# Fitting a minibinder to the helices of a MarR regulator

An oily surface flanked by charges asks two things of a binder: cover the nonpolar side chains closely, and leave the charged ones with water or a suitable partner. This site on a MarR family transcriptional regulator from Desulfobulbales poses that problem, with phenylalanines and leucines lying among arginines and glutamates, mostly on helices.

Target sequence: MLLAILTNIDRFLKPFDLTREQLHLLRNLERQQGRTEREIGAATGKSSARTTRILDMLEKKNLIVRQENPEERRSQLVLLTVEGAELRNEMSRLLETLSP

Starting minibinder, 66 residues: MSSYFDDAVREILAEIGDELSPRQIRNLQEVARSLDRRAERRGIPPEPFAADFLEAFRDLFKLLNQ

Predicted structure:
Amino acid sequence: MLLAILTNIDRFLKPFDLTREQLHLLRNLERQQGRTEREIGAATGKSSARTTRILDMLEKKNLIVRQENPEERRSQLVLLTVEGAELRNEMSRLLETLSP
Amino acid sequence: MSSYFDDAVREILAEIGDELSPRQIRNLQEVARSLDRRAERRGIPPEPFAADFLEAFRDLFKLLNQ
Repeated sequence: MLLAILTNIDRFLKPFDLTREQLHLLRNLERQQGRTEREIGAATGKSSARTTRILDMLEKKNLIVRQENPEERRSQLVLLTVEGAELRNEMSRLLETLSP
Repeated sequence: MSSYFDDAVREILAEIGDELSPRQIRNLQEVARSLDRRAERRGIPPEPFAADFLEAFRDLFKLLNQ
């Protein structure tokens, strides 16, 4: 049951060029309120190394940007791009359609 | 402008549209239009992706609504 759901989610994400892990991180990001990589890792339950790798992939796809953190100069804030926010919103609509 | 994802959604609605609320139908139609625009911007043929989308949506809907 769970394996069949995950497999079909992977097929469903293919037209969007996304993995499940990338979607999970995108859903925890916003366009206007930045979060540090530590905060994102804590919110998604992922190690710092895995979080950084997924964020690097999202940045290469132009779905996020990293900005200077005025509160802590040695860290960066992660925000969605316009394209990243559009994609997150599309996925939210699709997930709503699949649920009663 | 291509309409391959729109066509896929029309097939879904013909099959299970009476099981969906008006809001679910609107959401599905909006996403399909967005996917058609995305494919057009990227300059890639959307047909295999529209077929994958249709099959995956059908299978997920059955699994999640049993």

The binder began with its second helix along the target's Glu90 to Thr97, and its third against the target's Arg11, Phe12 and Leu98. Every structure here was modeled, and every verdict on binding is a prediction drawn from those models, not a measurement.

## The charged rim

The first trial, Glu55→Asp, left predicted affinity about level. On the binder's third helix, Glu55 had formed a salt bridge with the target's Arg11, which the shorter aspartate hardly reached. That bridge appeared dispensable, perhaps because water competes well for such charges. The starting design stayed in place.

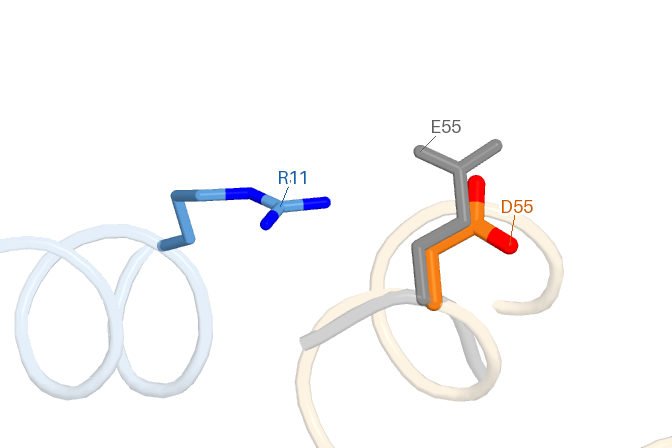
Glu55→Asp beside the target's Arg11, with the old side chain gray, the new one orange and target residues blue. Here and below, any dashes link polar atoms that lie close in one sampled model; only those that persist from model to model count as bonds in the text.

Arg41→Tyr + Arg42→Lys, on the second helix, also ranked about the same and was not kept. Position 41 had no lasting contact with either side chain. Arg42 had only grazed the target's Asp17, whereas lysine paired with the target's Glu83. The charges matched, but the swaps together brought no net benefit.

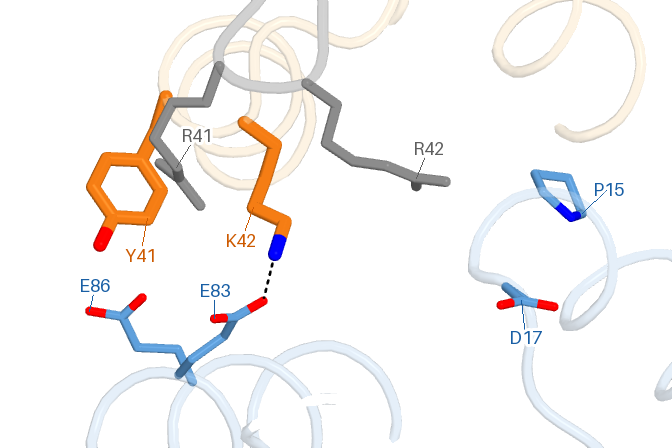
Arg41→Tyr + Arg42→Lys with the target's Pro15, Asp17, Glu83 and Glu86.

## Along the third helix

With Asn65→His, the binder was more likely to bind, by the model, and this became the best design so far. Both side chains, at the tip of the third helix, hydrogen-bonded to the backbone of the target's Leu98 and rested against its Pro100. A flat imidazole may cover a proline ring better than a small amide does, though the unchanged partners leave that an inference.

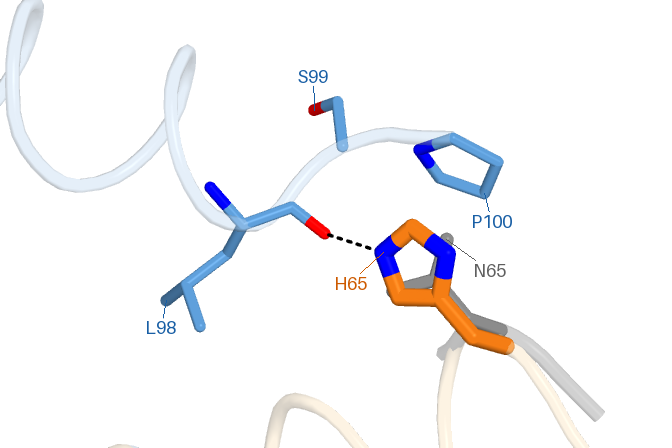
Asn65→His with the target's Leu98, Ser99 and Pro100.

Predicted affinity fell with Phe53→Asn, and the swap was dropped. Phe53 only brushed the target's Leu94 in the preceding model, though in the starting one it had leaned on both Leu94 and Phe12. The variant could not be docked with confidence, so its contacts are unknown. A small polar amide plausibly makes a poor substitute for a ring in such oily surroundings.

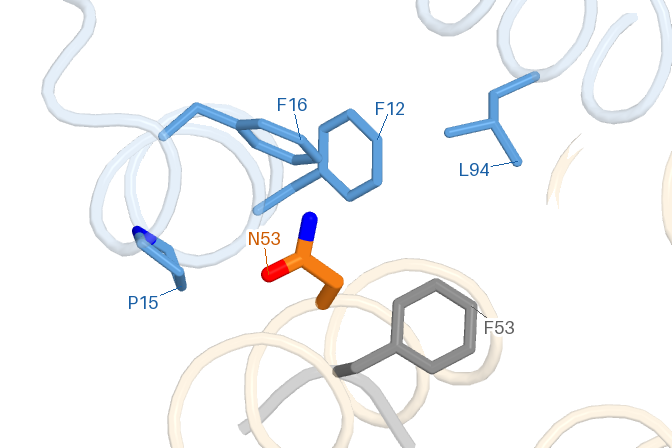
Phe53→Asn with the target's Phe12, Pro15, Phe16 and Leu94.

Leu60→Met made no real difference to the ranking, so leucine stayed. It had nestled among the target's Ile5, Asn8, Ile9, Phe12 and Leu98. Methionine let go of Ile5 and Phe12 but held the rest, suggesting that this spot tolerates another nonpolar chain of similar size.

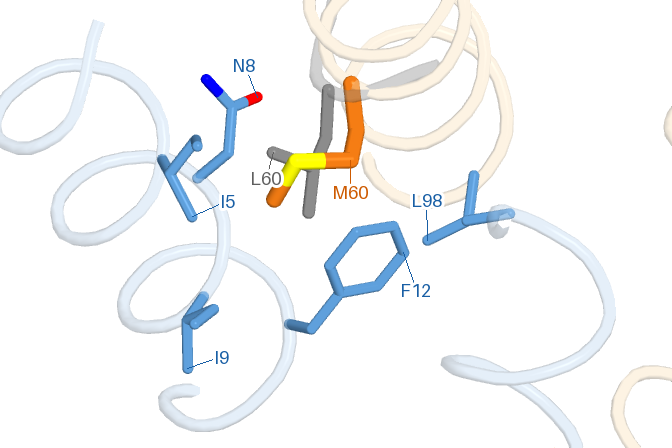
Leu60→Met among the target's Ile5, Asn8, Ile9, Phe12 and Leu98.

## Where the binder meets Thr97 and Phe16

Gln24→Lys raised predicted affinity and was carried forward. Near the start of the binder's second helix, glutamine had lain against the target's Thr97 and hydrogen-bonded to the backbone of Glu96. Lysine kept the Thr97 contact and bonded to the backbone of Ser99 instead. Its positive tip may suit the exposed carbonyls where the target's helix ends.

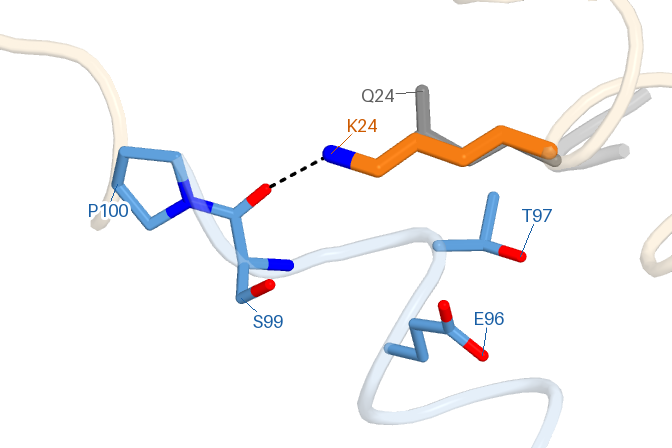
Gln24→Lys with the target's Glu96, Thr97, Ser99 and Pro100.

Farther along that helix, Leu35→Val ranked lower and was discarded. Both residues touched the target's Phe16, so no lost partner explains the result. Valine is shorter and less comfortable in a helix, and either could have mattered.

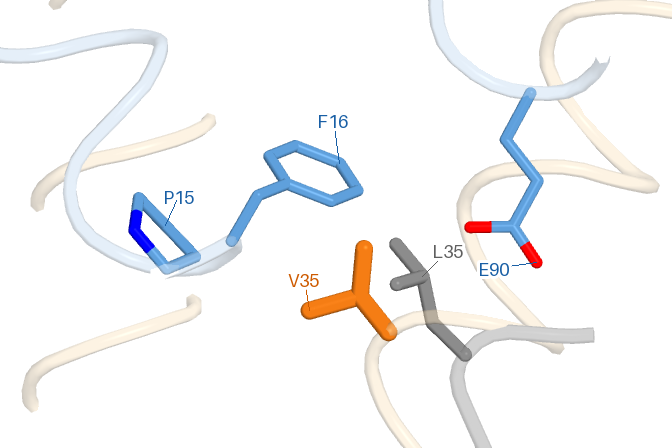
Leu35→Val with the target's Pro15, Phe16 and Glu90.

Phe57→Met left the binder about as likely to bind, by the model, and was not adopted. From the third helix, the ring had covered the target's Thr97 and Leu98, while methionine reached only Leu98. The binder's Arg38 meanwhile gained a salt bridge with the target's Glu83. A plain nonpolar chain seemed to serve about as well as phenylalanine here.

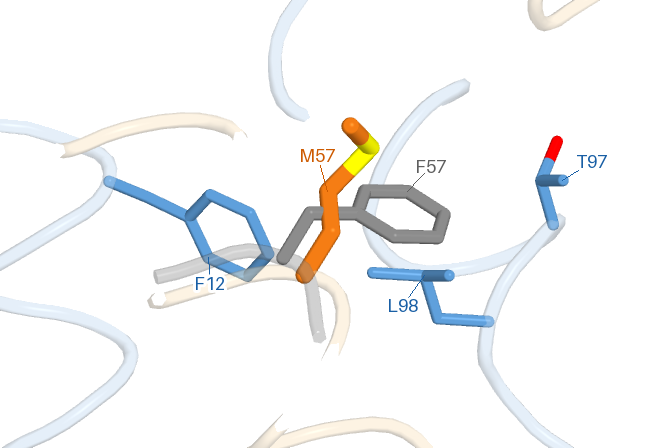
Phe57→Met with the target's Phe12, Thr97 and Leu98.

## Around Leu98

The next trial combined Leu20→Lys + Phe49→Met + Phe61→Arg, and predicted affinity dropped. In a binder loop, Leu20 had touched the target's Thr97, which lysine no longer did. On the third helix, Met49 preserved the contact with the target's Pro15, but Arg61 scarcely met the target's Leu98, where Phe61 had sat. Trading nonpolar contacts for charges is a likely cause, although no single swap can be blamed. None was kept.

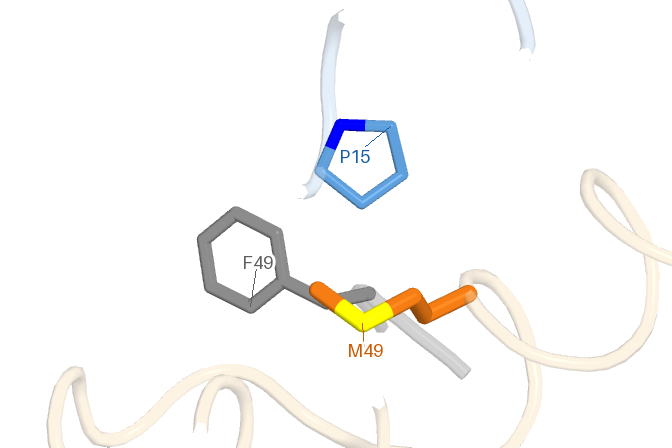
Phe49→Met beside the target's Pro15.

Leu64→Thr + His65→Asn + Gln66→Phe, at the binder's C-terminal end, ranked far lower and was set aside. Thr64 replaced leucine's packing against the target's Leu98 with a hydrogen bond to its backbone. Asn65 retained its own backbone bond but lost the target's Pro100. Gln66 had barely reached the target's Met1, and phenylalanine found no stable partner. Asparagine had already ranked below histidine, and the loss of nonpolar cover at position 64 may have added to the cost.

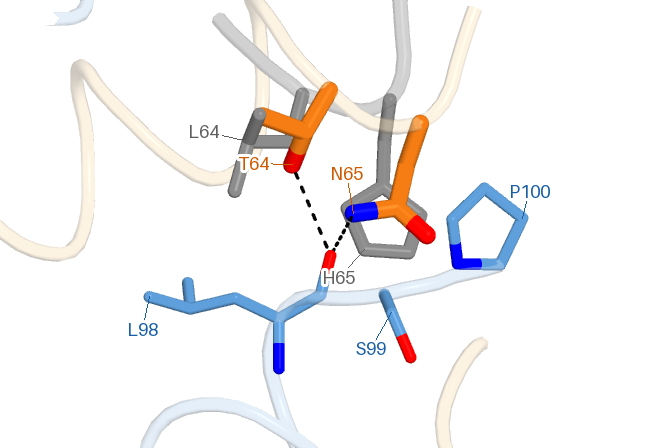
Leu64→Thr + His65→Asn with the target's Leu98, Ser99 and Pro100.

After Ile25→Lys + Phe57→Tyr + Asp59→Ser, predicted affinity rose, and all three joined the best design so far. Position 25, on the second helix, made no steady target contact before or after. Tyr57 packed against the target's Leu94 and Leu98 and hydrogen-bonded to Thr97, including its backbone. Ser59 gave up aspartate's salt bridge with the target's Arg11 and just skimmed Asn8. Tyrosine offers the most appealing explanation, since it adds a hydroxyl while keeping a ring, but it was not tested alone.

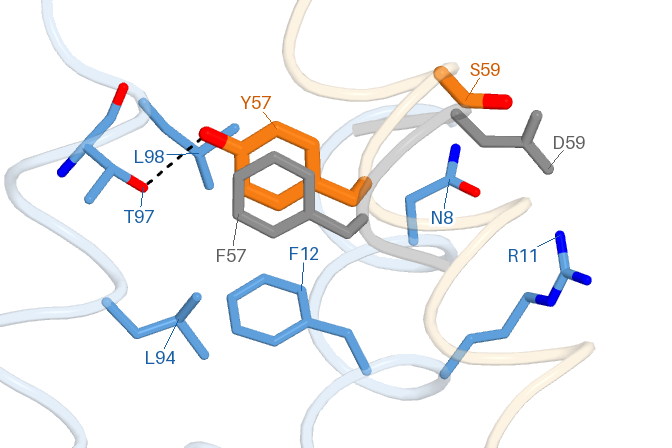
Phe57→Tyr + Asp59→Ser with the target's Asn8, Arg11, Phe12, Leu94, Thr97 and Leu98.

## The surface from Arg11 to Phe16

Phe53→Met made binding less likely, by the model, so phenylalanine remained. Its ring had spanned the target's Phe12 and Leu94, and methionine held only Phe12. Taken with the asparagine result, this suggests that the position needs a broad nonpolar side chain, and that greasiness alone is not enough.

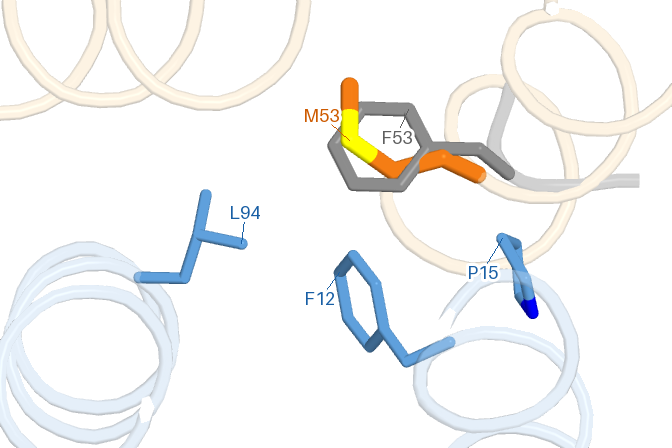
Phe53→Met with the target's Phe12, Pro15 and Leu94.

One helical turn away, Phe49→Ala ranked higher and was retained. Phenylalanine had lain against the target's Lys14 and Pro15, while alanine touched only Pro15. Elsewhere, the binder's Phe5 gained contact with the target's Phe16, and its Glu55 bridged to the target's Arg11. Removing bulk may have let the neighbors settle better. The earlier methionine at this position came with other swaps, so it offered no clean test of that idea.

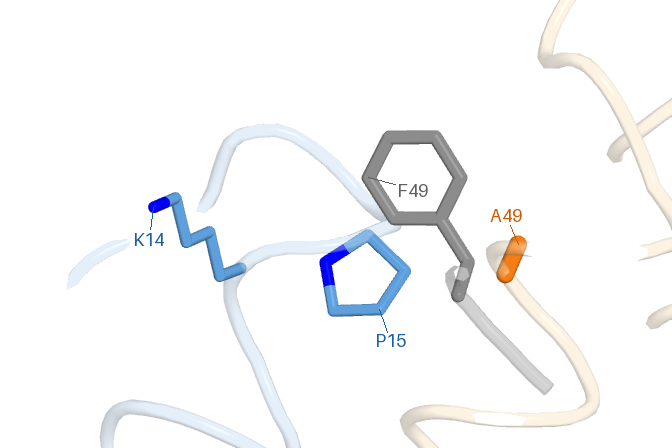
Phe49→Ala with the target's Lys14 and Pro15.

Ser59→Asp left predicted affinity essentially unchanged, and serine stayed. In place of serine's faint contact with the target's Asn8, aspartate restored the salt bridge to Arg11. Once again, pairing with this arginine counted for little. The reversal also suggested that the earlier three-swap gain owed more to Tyr57 or Lys25 than to Ser59.

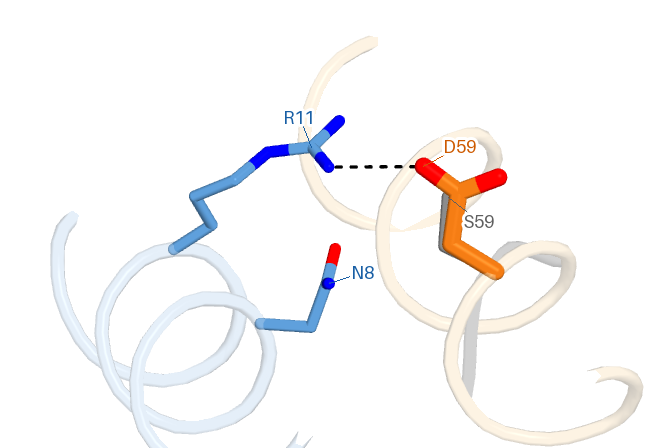
Ser59→Asp with the target's Asn8 and Arg11.

With Ala39→Leu + Arg58→Leu, predicted affinity climbed, and both swaps were kept. Ala39, on the second helix, had made no lasting target contact, but leucine reached the target's Pro15 and Phe16. The binder's Leu35 also picked up the target's Phe12 and Glu90, and its Ile44 met Pro15. Position 58, on the third helix, stayed clear of the target in both forms. Fuller cover of the nonpolar patch probably helped, though an indirect effect of Leu58 cannot be excluded.

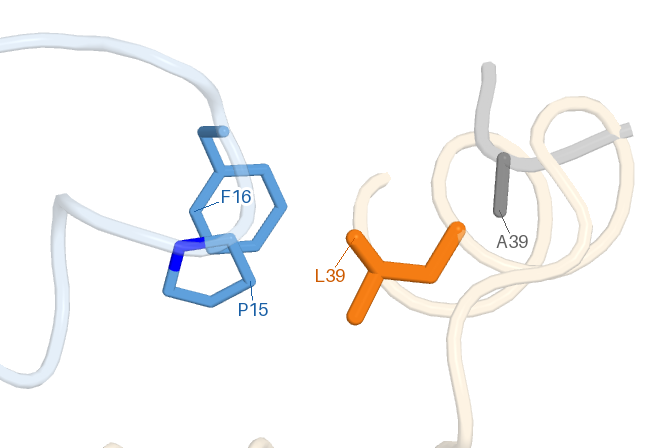
Ala39→Leu with the target's Pro15 and Phe16.

## Position 61 against Leu98

Phe61→Leu sent predicted affinity sharply down and was rejected. Leucine still touched the target's Leu98, as the ring had. Across the interface, however, the binder's Leu35, Arg38 and Leu39 lost contacts with the target's Phe12, Phe16 and Pro15, respectively, while some new contacts formed elsewhere. The larger ring may help set the angle at which the binder sits, since the local contact alone does not explain so steep a fall.

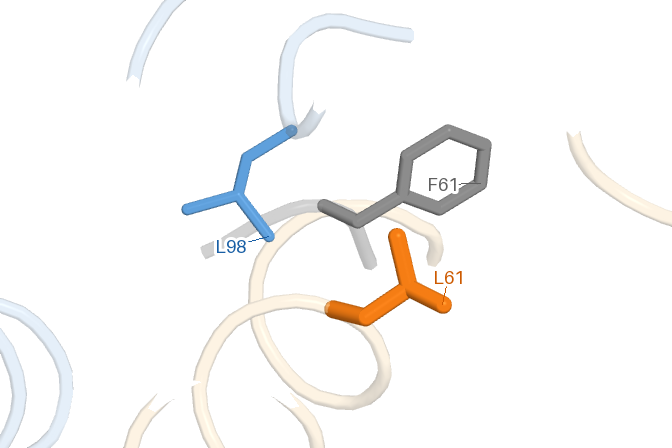
Phe61→Leu beside the target's Leu98.

## What this target wants

The best design overall carried Gln24→Lys + Ile25→Lys + Ala39→Leu + Phe49→Ala + Phe57→Tyr + Arg58→Leu + Asp59→Ser + Asn65→His. It ranked far above the start, and its interface was predicted with confidence.

Final sequence: MSSYFDDAVREILAEIGDELSPRKKRNLQEVARSLDRRLERRGIPPEPAAADFLEAYLSLFKLLHQ

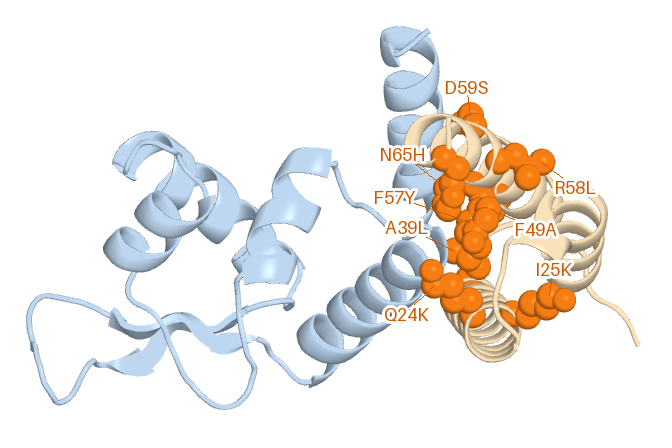
The whole final complex, with the target pale blue, the binder pale orange and side chains that differ from the start as orange spheres.

The predictions favor well-fitted nonpolar cover at the center. That means phenylalanine at binder position 53, across the target's Phe12 and Leu94, and at 61, against Leu98. Binder position 35 prefers leucine to valine beside the target's Phe16, and 60 accepts leucine or methionine. Leu39 and Tyr57 look well suited too, though each arrived with other swaps. Bigger is not always better, since position 49 favors alanine beside the target's Pro15.

Where the target's helix ends, the models favor side chains that both pack and hydrogen-bond to its backbone, namely the binder's Lys24 and His65. The binder's Arg23, Glu30 and Arg38 meet opposite charges on the target's Glu96, Arg93 and Glu90, but were never varied. Salt bridges to the target's Arg11 appear optional.

The predictions argue against shrinking the rings at 53 and 61. Less certainly, they warn against polar or charged replacements for the binder's Leu20, Phe61 and Leu64, which cover the target's Thr97 and Leu98.